# Designing a minibinder for a DUF6884 domain-containing protein

How can a small protein grip a surface that mixes long, positively charged side chains with glycine-rich loops, where backbone is much of what there is to hold? This site on a DUF6884 domain-containing protein poses that problem to an 82-residue minibinder. All structures and binding effects here, however plausible, are computed rather than measured.

Target sequence: MLRKRIALVTACGNKKEETPQKAWKLYKSARVRHLYRRSKELNLPFFIISAKYGLISADEVIEPYNAVMTDEKCEELKEKILSKLKDFDVIIYYRGGARKTYLDCISEVAKELGKELIVFGYGNMGDIGKLADILEEYGER

Starting binder: QSLREAGEEVEEAYAAGDEATGNRLYRETLERAGPEIQAKYQRAKEAIESNEPMAYYAQLSDEEKALFKGFGLFDDVPDEDQ

Predicted complex (target, then binder):
């Protein structure tokens, strides 16, 4: 029985540290940092969708920037995002309070690739605790 | 303790990965905040779920924005910092 390859994704944060560092630490976002810690506990690949860099691994070192996602930015970054997502069967997206444009961008790419997209996390960050339950539905971690 | 400060404590707990403390502080803070803010929090969740969060966010006070950002809502919204 093939096991599904699952990626965890969330939007970047607005506030950033002022020097280059790993993406999960660059964003001054409790959402991003909490998801990172959970992803390590669950051995789940974790990516952040960025209006400048496209879809990046949470462990990738990046430079600070000032940009927000738009449909135009998504189109410019689409090939990079497609390249990262091709290796996964299921994309789990933590919504939180991030701008809709980030979700719209991931949704469009998932549709183009024929990948399943699961969106969760519409409340407080305690909702991140539901991640393990979502993974159980796929017979995974 | 102000709502802003309460939100910061919730945020710090979750950022550290201490979900149990974050959940407790979130619940205690929301209970203390009273029914008006509880209703606004519920509507904030509905706005996020319906994918129309920014129109509702703009209607919140600075203290409410800070509190809900502490809970993990609207944290990508550009602010002067409140």
């Amino acid at each position: 029985m093939l096991r599904k390859r699952i990626a965890l994704v969330t939007a970047c944060g607005n506030k950033k540290e002022e020097t280059p560092q790993k993406a999960w630490k660059l964003y001054k976002s409790a959402r991003v940092r909490h998801l990172y810690r959970r992803s390590k506990e669950l051995n789940l690949p974790f990516f952040i969708i960025s209006a400048k860099y496209g879809l990046i691994s949470a462990d990738e070192v990046i430079e600070p920037y000032n940009a927000v996602m738009t449909d135009e930015k998504c189109e410019e970054l689409k090939e990079k995002i497609l390249s990262k997502l091709k290796d996964f069967d299921v994309i789990i997206y933590y919504r939180g309070g991030a701008r809709k444009t980030y979700l719209d961008c991931i949704s469009e790419v998932a549709k183009e690739l024929g990948k399943e997209l699961i969106v969760f996390g519409y409340g407080n960050m305690g909702d991140i605790g539901k991640l393990a339950d979502i993974l159980e539905e796929y017979g995974e971690r | 303790q102000s709502l802003r400060e309460a939100g910061e404590e919730v945020e710090e707990a979750y950022a550290a990965g201490d979900e149990a403390t974050g959940n407790r502080l979130y619940r205690e803070t929301l209970e203390r905040a009273g029914p008006e803010i509880q209703a606004k929090y519920q509507r904030a969740k509905e706005a996020i779920e319906s994918n129309e969060p920014m129109a509702y966010y703009a209607q919140l006070s600075d203290e409410e924005k800070a509190l809900f950002k502490g809970f993990g809502l609207f944290d990508d919204v550009p602010d002067e910092d409140q």

Mutations are always in the binder, and the target's residues are labelled as such. Each candidate is made from, and compared with, the best design so far.

## Candidate 1: K45Y + D76I

Q: Is K45Y + D76I predicted to enhance affinity over the starting design?

A: No, predicted affinity is diminished. Y45 in helix 3 adds target Y122 to the old contact with G123, and loop residue I76 adds target C12 and Y102. However, binder Y14 and Y41 lose hydrogen bonds to target N124, which may offset the extra packing. The starting design stays.

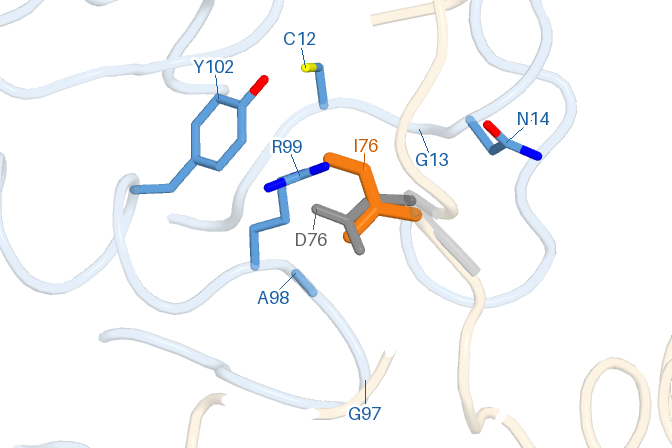
D76I near target C12, A98, R99 and Y102, with the old side chain gray, the new one orange and target residues blue. In every panel, a dashed line is a polar contact in that particular model; only those that persist from model to model count as bonds in the text.

## Candidate 2: G17E + D75V

Q: Would G17E + D75V likely compromise the binder's hold?

A: Yes, likely severely, and no reliable complex is predicted. Both positions are in loops: G17 grazes target H34 and R37, while D75 hydrogen-bonds to target S29 and forms a salt bridge with R31. Valine's side chain can do neither, though either mutation could be responsible. Both are dropped.

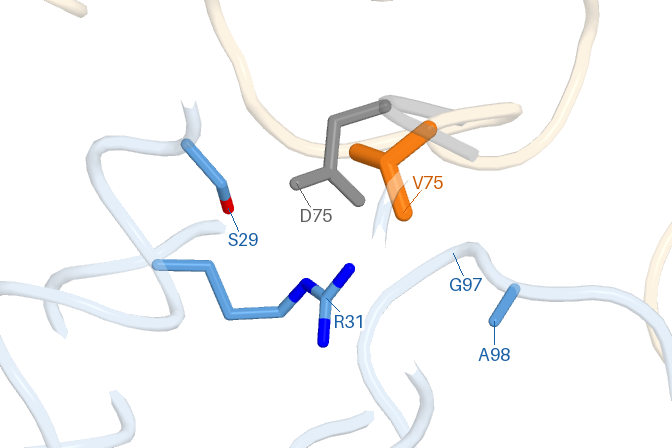
D75V beside target S29, R31, G97 and A98.

## Candidate 3: E11K + A15S

Q: Is the binder expected to be worse after E11K + A15S?

A: Yes, it is predicted to bind worse. Both helix 1 positions still touch target A30, but binder Y26 and Y41 lose hydrogen bonds to target N124. A lysine may be unwelcome on this positive surface, although its effect is not isolated. Neither mutation is kept.

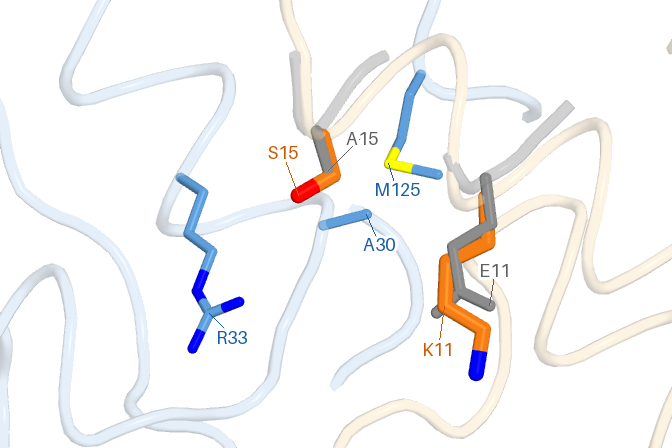
E11K + A15S near target A30, R33 and M125.

## Candidate 4: G72K

Q: Does the G72K variant show enhanced predicted affinity?

A: No, it is greatly diminished in the prediction, with no dependable placement of the binder. Loop residue G72 lightly contacts target G96, G97 and M125. Lysine plausibly crowds this spot or disfavors a bend that glycine allows. Glycine stays.

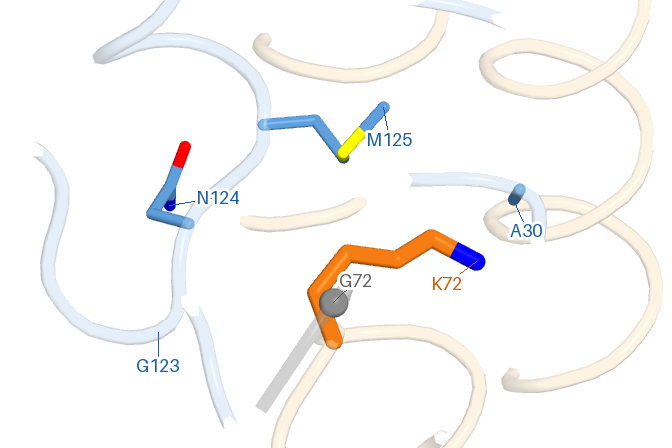
G72K near target A30, G123, N124 and M125.

## Candidate 5: Y14F

Q: Would Y14F likely loosen the binder's grip?

A: Yes, it would likely loosen. The helix 1 ring still lies against target M125 and G126, but removing its hydroxyl costs hydrogen bonds to target N124 and the G126 backbone. That polar tip appears useful, and tyrosine stays.

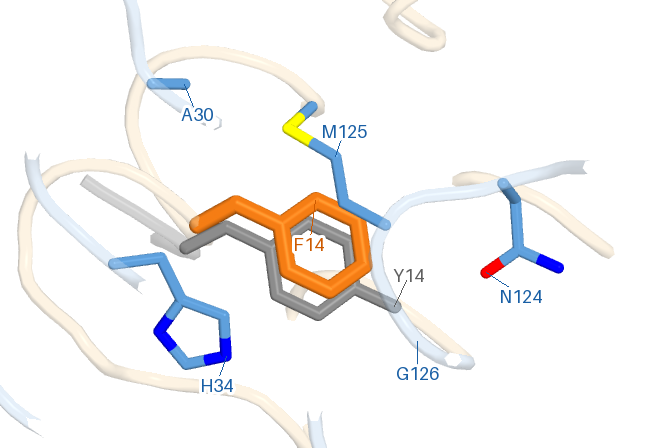
Y14F among target A30, H34, N124, M125 and G126.

## Candidate 6: I48Q

Q: Is the binder predicted to be worse after I48Q?

A: No, it is predicted to bind better. This helix 3 position moves from target R95 to G97, while binder E49 gains a salt bridge with target R95 and binder D75 a backbone hydrogen bond with target N14. Glutamine may suit this polar loop, allowing a fit that outweighs lost hydrogen bonds to target N124. I48Q is carried forward.

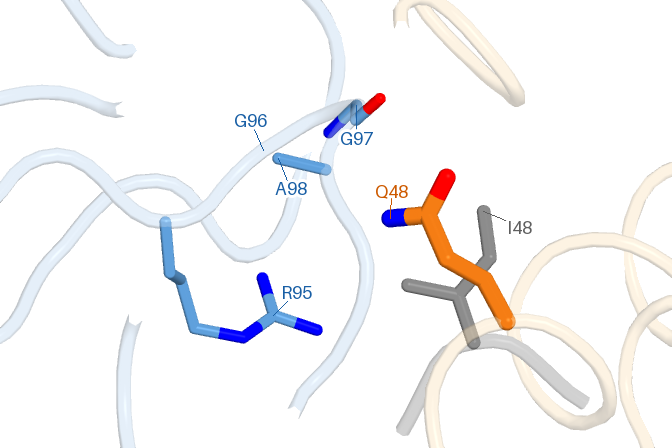
I48Q near target R95, G96, G97 and A98, with the old binder laid onto the new pose.

## Candidate 7: D75H

Q: Is D75H expected to enhance affinity?

A: No, expected affinity falls. Histidine preserves the hydrogen bonds to target N14, S29 and G97 but loses the salt bridge with R31. Negative charge seems to matter here, so aspartate stays.

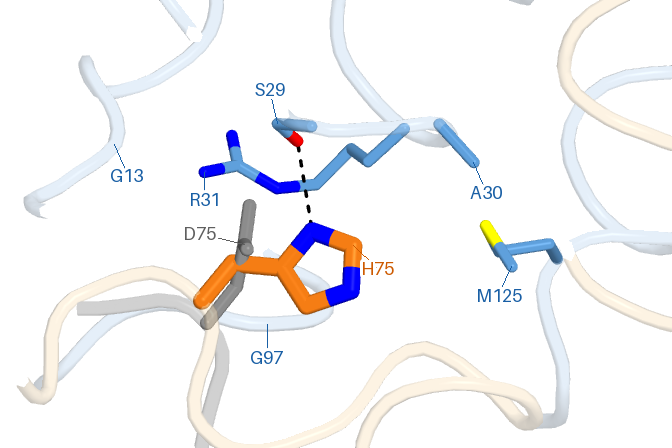
D75H beside target S29, R31 and G97.

## Candidate 8: A15D

Q: Would A15D likely compromise the hold on the target?

A: Unlikely; the predicted hold stays about the same. Aspartate keeps alanine's contacts with target A30 and R37 and adds a salt bridge with R33, while binder Y14 loses its hydrogen bond to target N124. These changes may cancel. A15D is not kept.

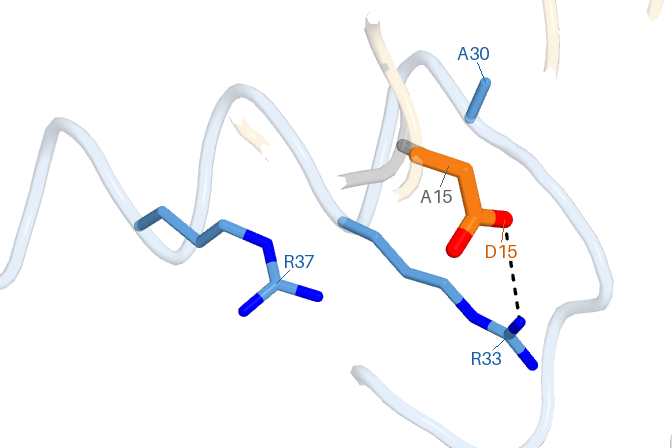
A15D near target A30, R33 and R37.

## Candidate 9: Y26F

Q: Is the binder expected to be worse after Y26F?

A: No, it is predicted to bind about the same. Either ring rests against target N124 from helix 2. Y26 no longer hydrogen-bonds there in the best design so far, so its hydroxyl seems dispensable. Y26F is set aside.

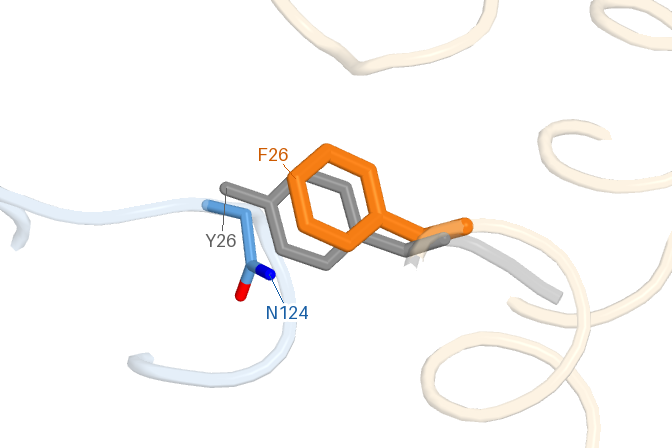
Y26F beside target N124.

## Candidate 10: E11M + L73F

Q: Does E11M + L73F show enhanced affinity in the model?

A: No, modelled affinity is diminished. M11 makes fuller contact with target A30 than glutamate does, and loop residue F73 only brushes target G97 and G123, much as leucine brushes G97. The contacts do not explain the decline. Both mutations are dropped.

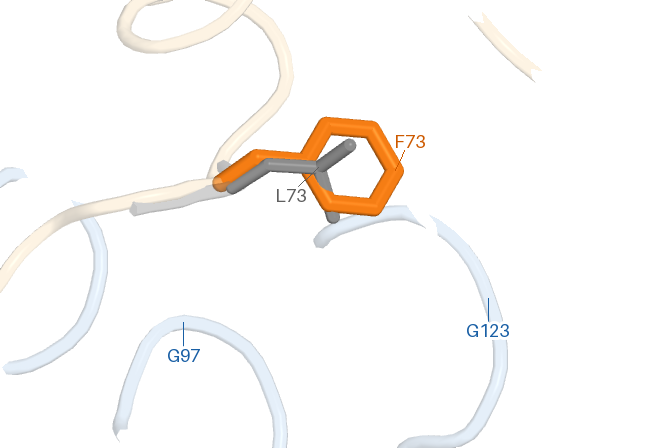
L73F near target G97 and G123.

## Candidate 11: G17H

Q: Would G17H likely weaken the binder's hold?

A: Unlikely; the hold is predicted to tighten. Glycine offers only a backbone hydrogen bond to target R38. Histidine lies against target H34, R37, R38 and E41, hydrogen-bonding to H34 and E41. Its polar ring seems well matched to this charged helix face. G17H is carried forward.

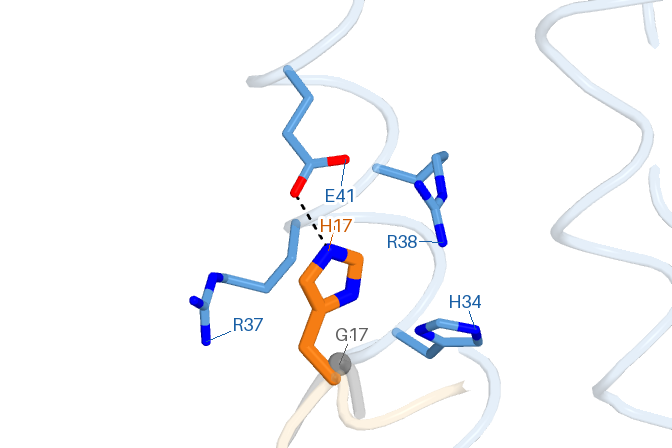
G17H against target H34, R37, R38 and E41.

## Candidate 12: V77I

Q: Is the binder predicted to be worse after V77I?

A: No, predicted binding is about the same. Either loop side chain only skims target N14 and R99, so the extra carbon probably has little to do. Valine stays.

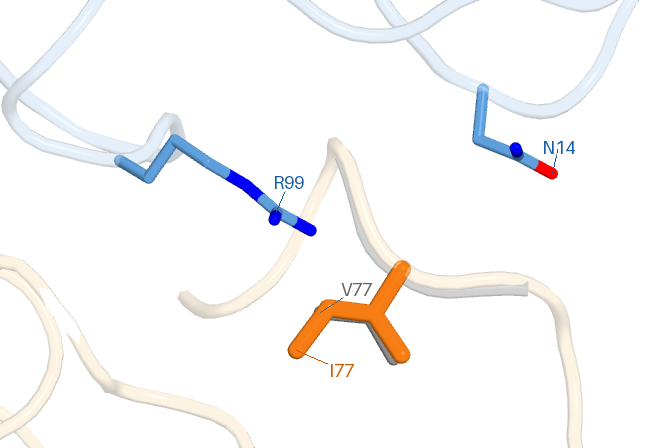
V77I near target N14 and R99.

## Candidate 13: Y26H

Q: Is Y26H predicted to enhance affinity?

A: No, predicted affinity is comparable. Histidine rests against target N124 as tyrosine and phenylalanine do, suggesting that various rings can serve. Tyrosine stays.

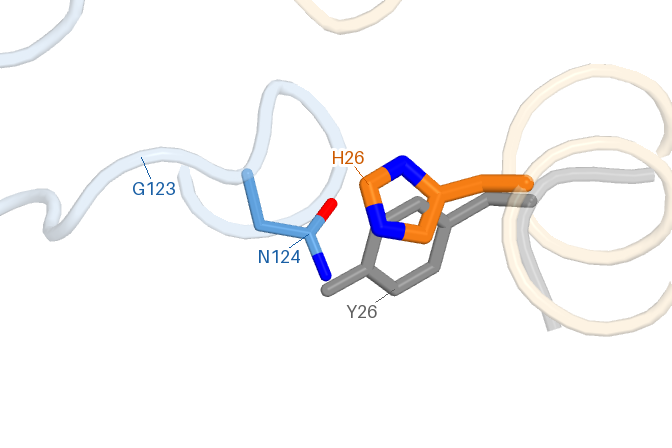
Y26H near target G123 and N124.

## Candidate 14: D79N

Q: Would D79N likely compromise the grip on the target?

A: Unlikely; the modelled grip hardly changes. Neutral asparagine gives up this loop position's salt bridge with target K15, so that pairing apparently contributes little. D79N is not kept.

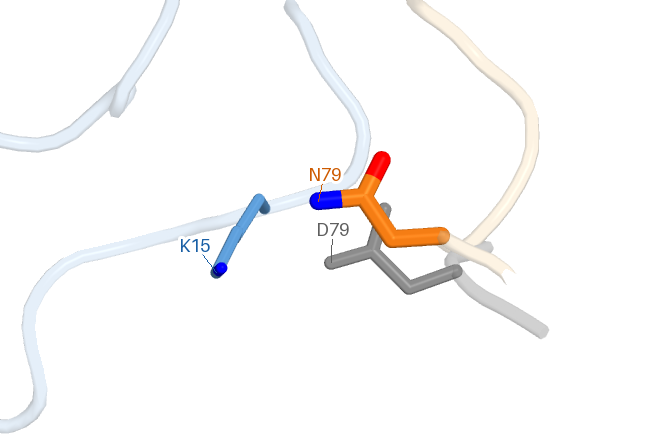
D79N beside target K15.

## Candidate 15: H17T

Q: Is the binder expected to be worse after H17T?

A: Yes, it is predicted to bind far worse. Threonine still touches target H34 and R37, but loses the hydrogen bonds to H34 and E41 and the contact with R38. This short, branched side chain seems unable to replace those polar interactions. Histidine stays.

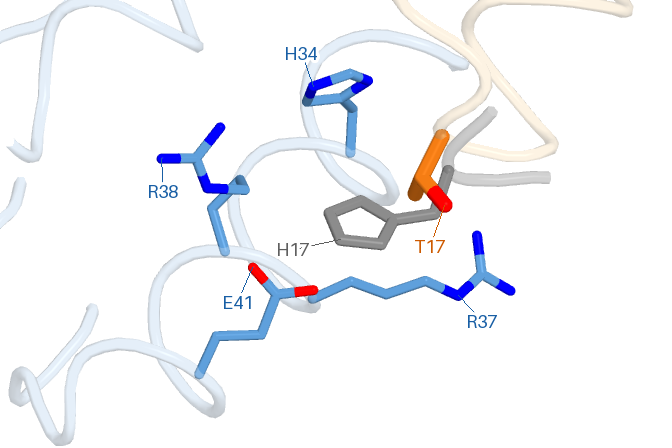
H17T facing target H34, R37, R38 and E41.

## Candidate 16: N23K + N51D

Q: Does N23K + N51D show enhanced predicted affinity?

A: Yes, predicted affinity is enhanced. In helix 2, K23 settles against target G126, which asparagine only grazes. Loop residue D51 remains in slight contact with target K100, where its negative charge may help. The credit cannot be divided, and both are carried forward.

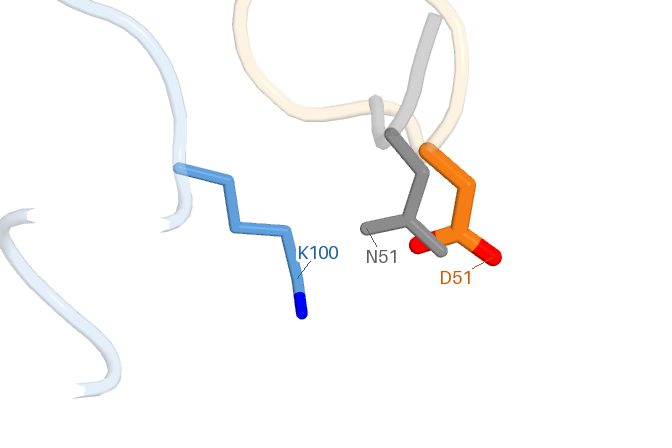
N51D near target K100.

## Candidate 17: Y14L + E49S

Q: Would Y14L + E49S likely compromise the binder's hold?

A: Yes, likely drastically, and the model finds no trustworthy complex. Leucine removes the ring against target H34, M125 and G126, along with the hydroxyl bonded to G126. Serine shortens the helix 3 side chain that reaches target R95 and Y122. Either loss could matter, and both mutations are dropped.

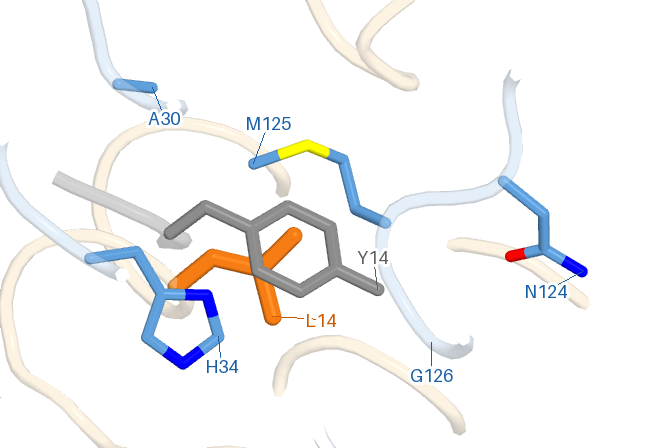
Y14L among target A30, H34, N124, M125 and G126.

## Candidate 18: H17D

Q: Is the binder predicted to be worse after H17D?

A: No, it is expected to bind about the same. Aspartate loses target E41 but keeps a hydrogen bond to H34 and forms a salt bridge with R38, as binder E19 loses its own. Unlike threonine, it retains polar links to this helix, which may explain the tolerance. Histidine stays.

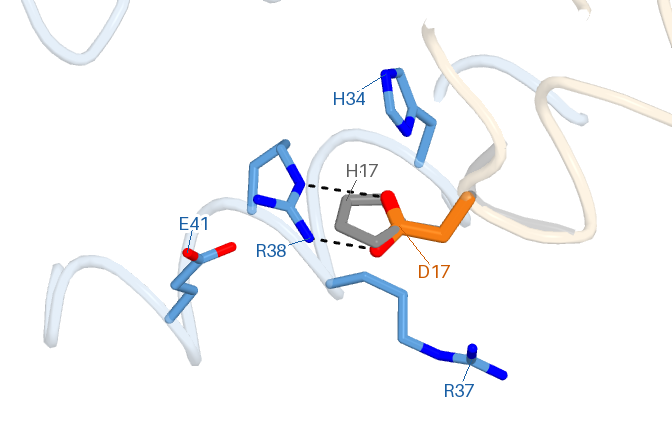
H17D facing target H34, R37, R38 and E41.

## Candidate 19: D75Y

Q: Is D75Y expected to enhance affinity?

A: No, predicted affinity is greatly diminished. Tyrosine touches target S29, R31 and G97, but loses the R31 salt bridge and the hydrogen bonds to N14, S29 and G97. Its bulk may dislodge the loop, which would explain a larger penalty than histidine's. Aspartate stays.

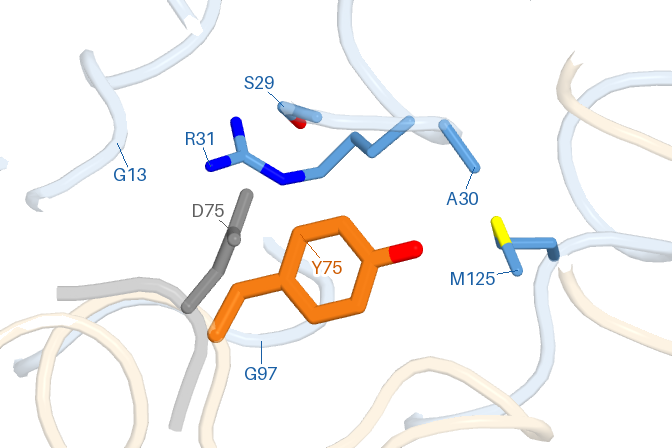
D75Y beside target S29, R31 and G97.

## The final design

The best design overall is candidate 16, carrying G17H + N23K + I48Q + N51D. It is predicted to bind far better than the starting design, with a confidently modelled interface.

Final binder: QSLREAGEEVEEAYAAHDEATGKRLYRETLERAGPEIQAKYQRAKEAQESDEPMAYYAQLSDEEKALFKGFGLFDDVPDEDQ

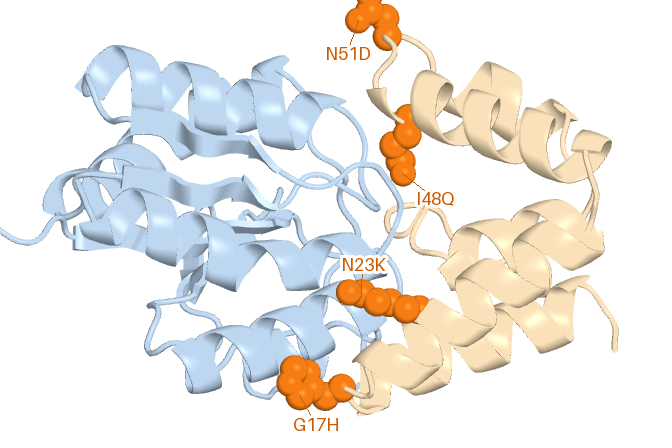
The final complex, with the target pale blue, the binder pale orange and side chains that differ from the start as orange spheres.

## What this target wants

The predictions favor a binder loop that pairs backbone with target N14 and G97, with glycine at binder position 72 and a small, acidic aspartate at 75 to meet target S29 and R31. They favor tyrosine at 14, its hydroxyl reaching the target G126 backbone. At 17, they favor histidine or aspartate, which make polar links to the target helix bearing H34 and R38. Glutamine is preferred to isoleucine at 48, and K23 and D51 are favored as a pair.

Binder positions 15, 26, 77 and 79 tolerate the single mutations tried, so adding or removing a peripheral salt bridge need not change predicted binding. The predictions argue against lysine at 72, uncharged rings at 75, threonine at 17 and loss of the hydroxyl at 14. Neither paired mutation that adds hydrophobic contact improves predicted binding; well-placed polar groups appear to matter more on this surface.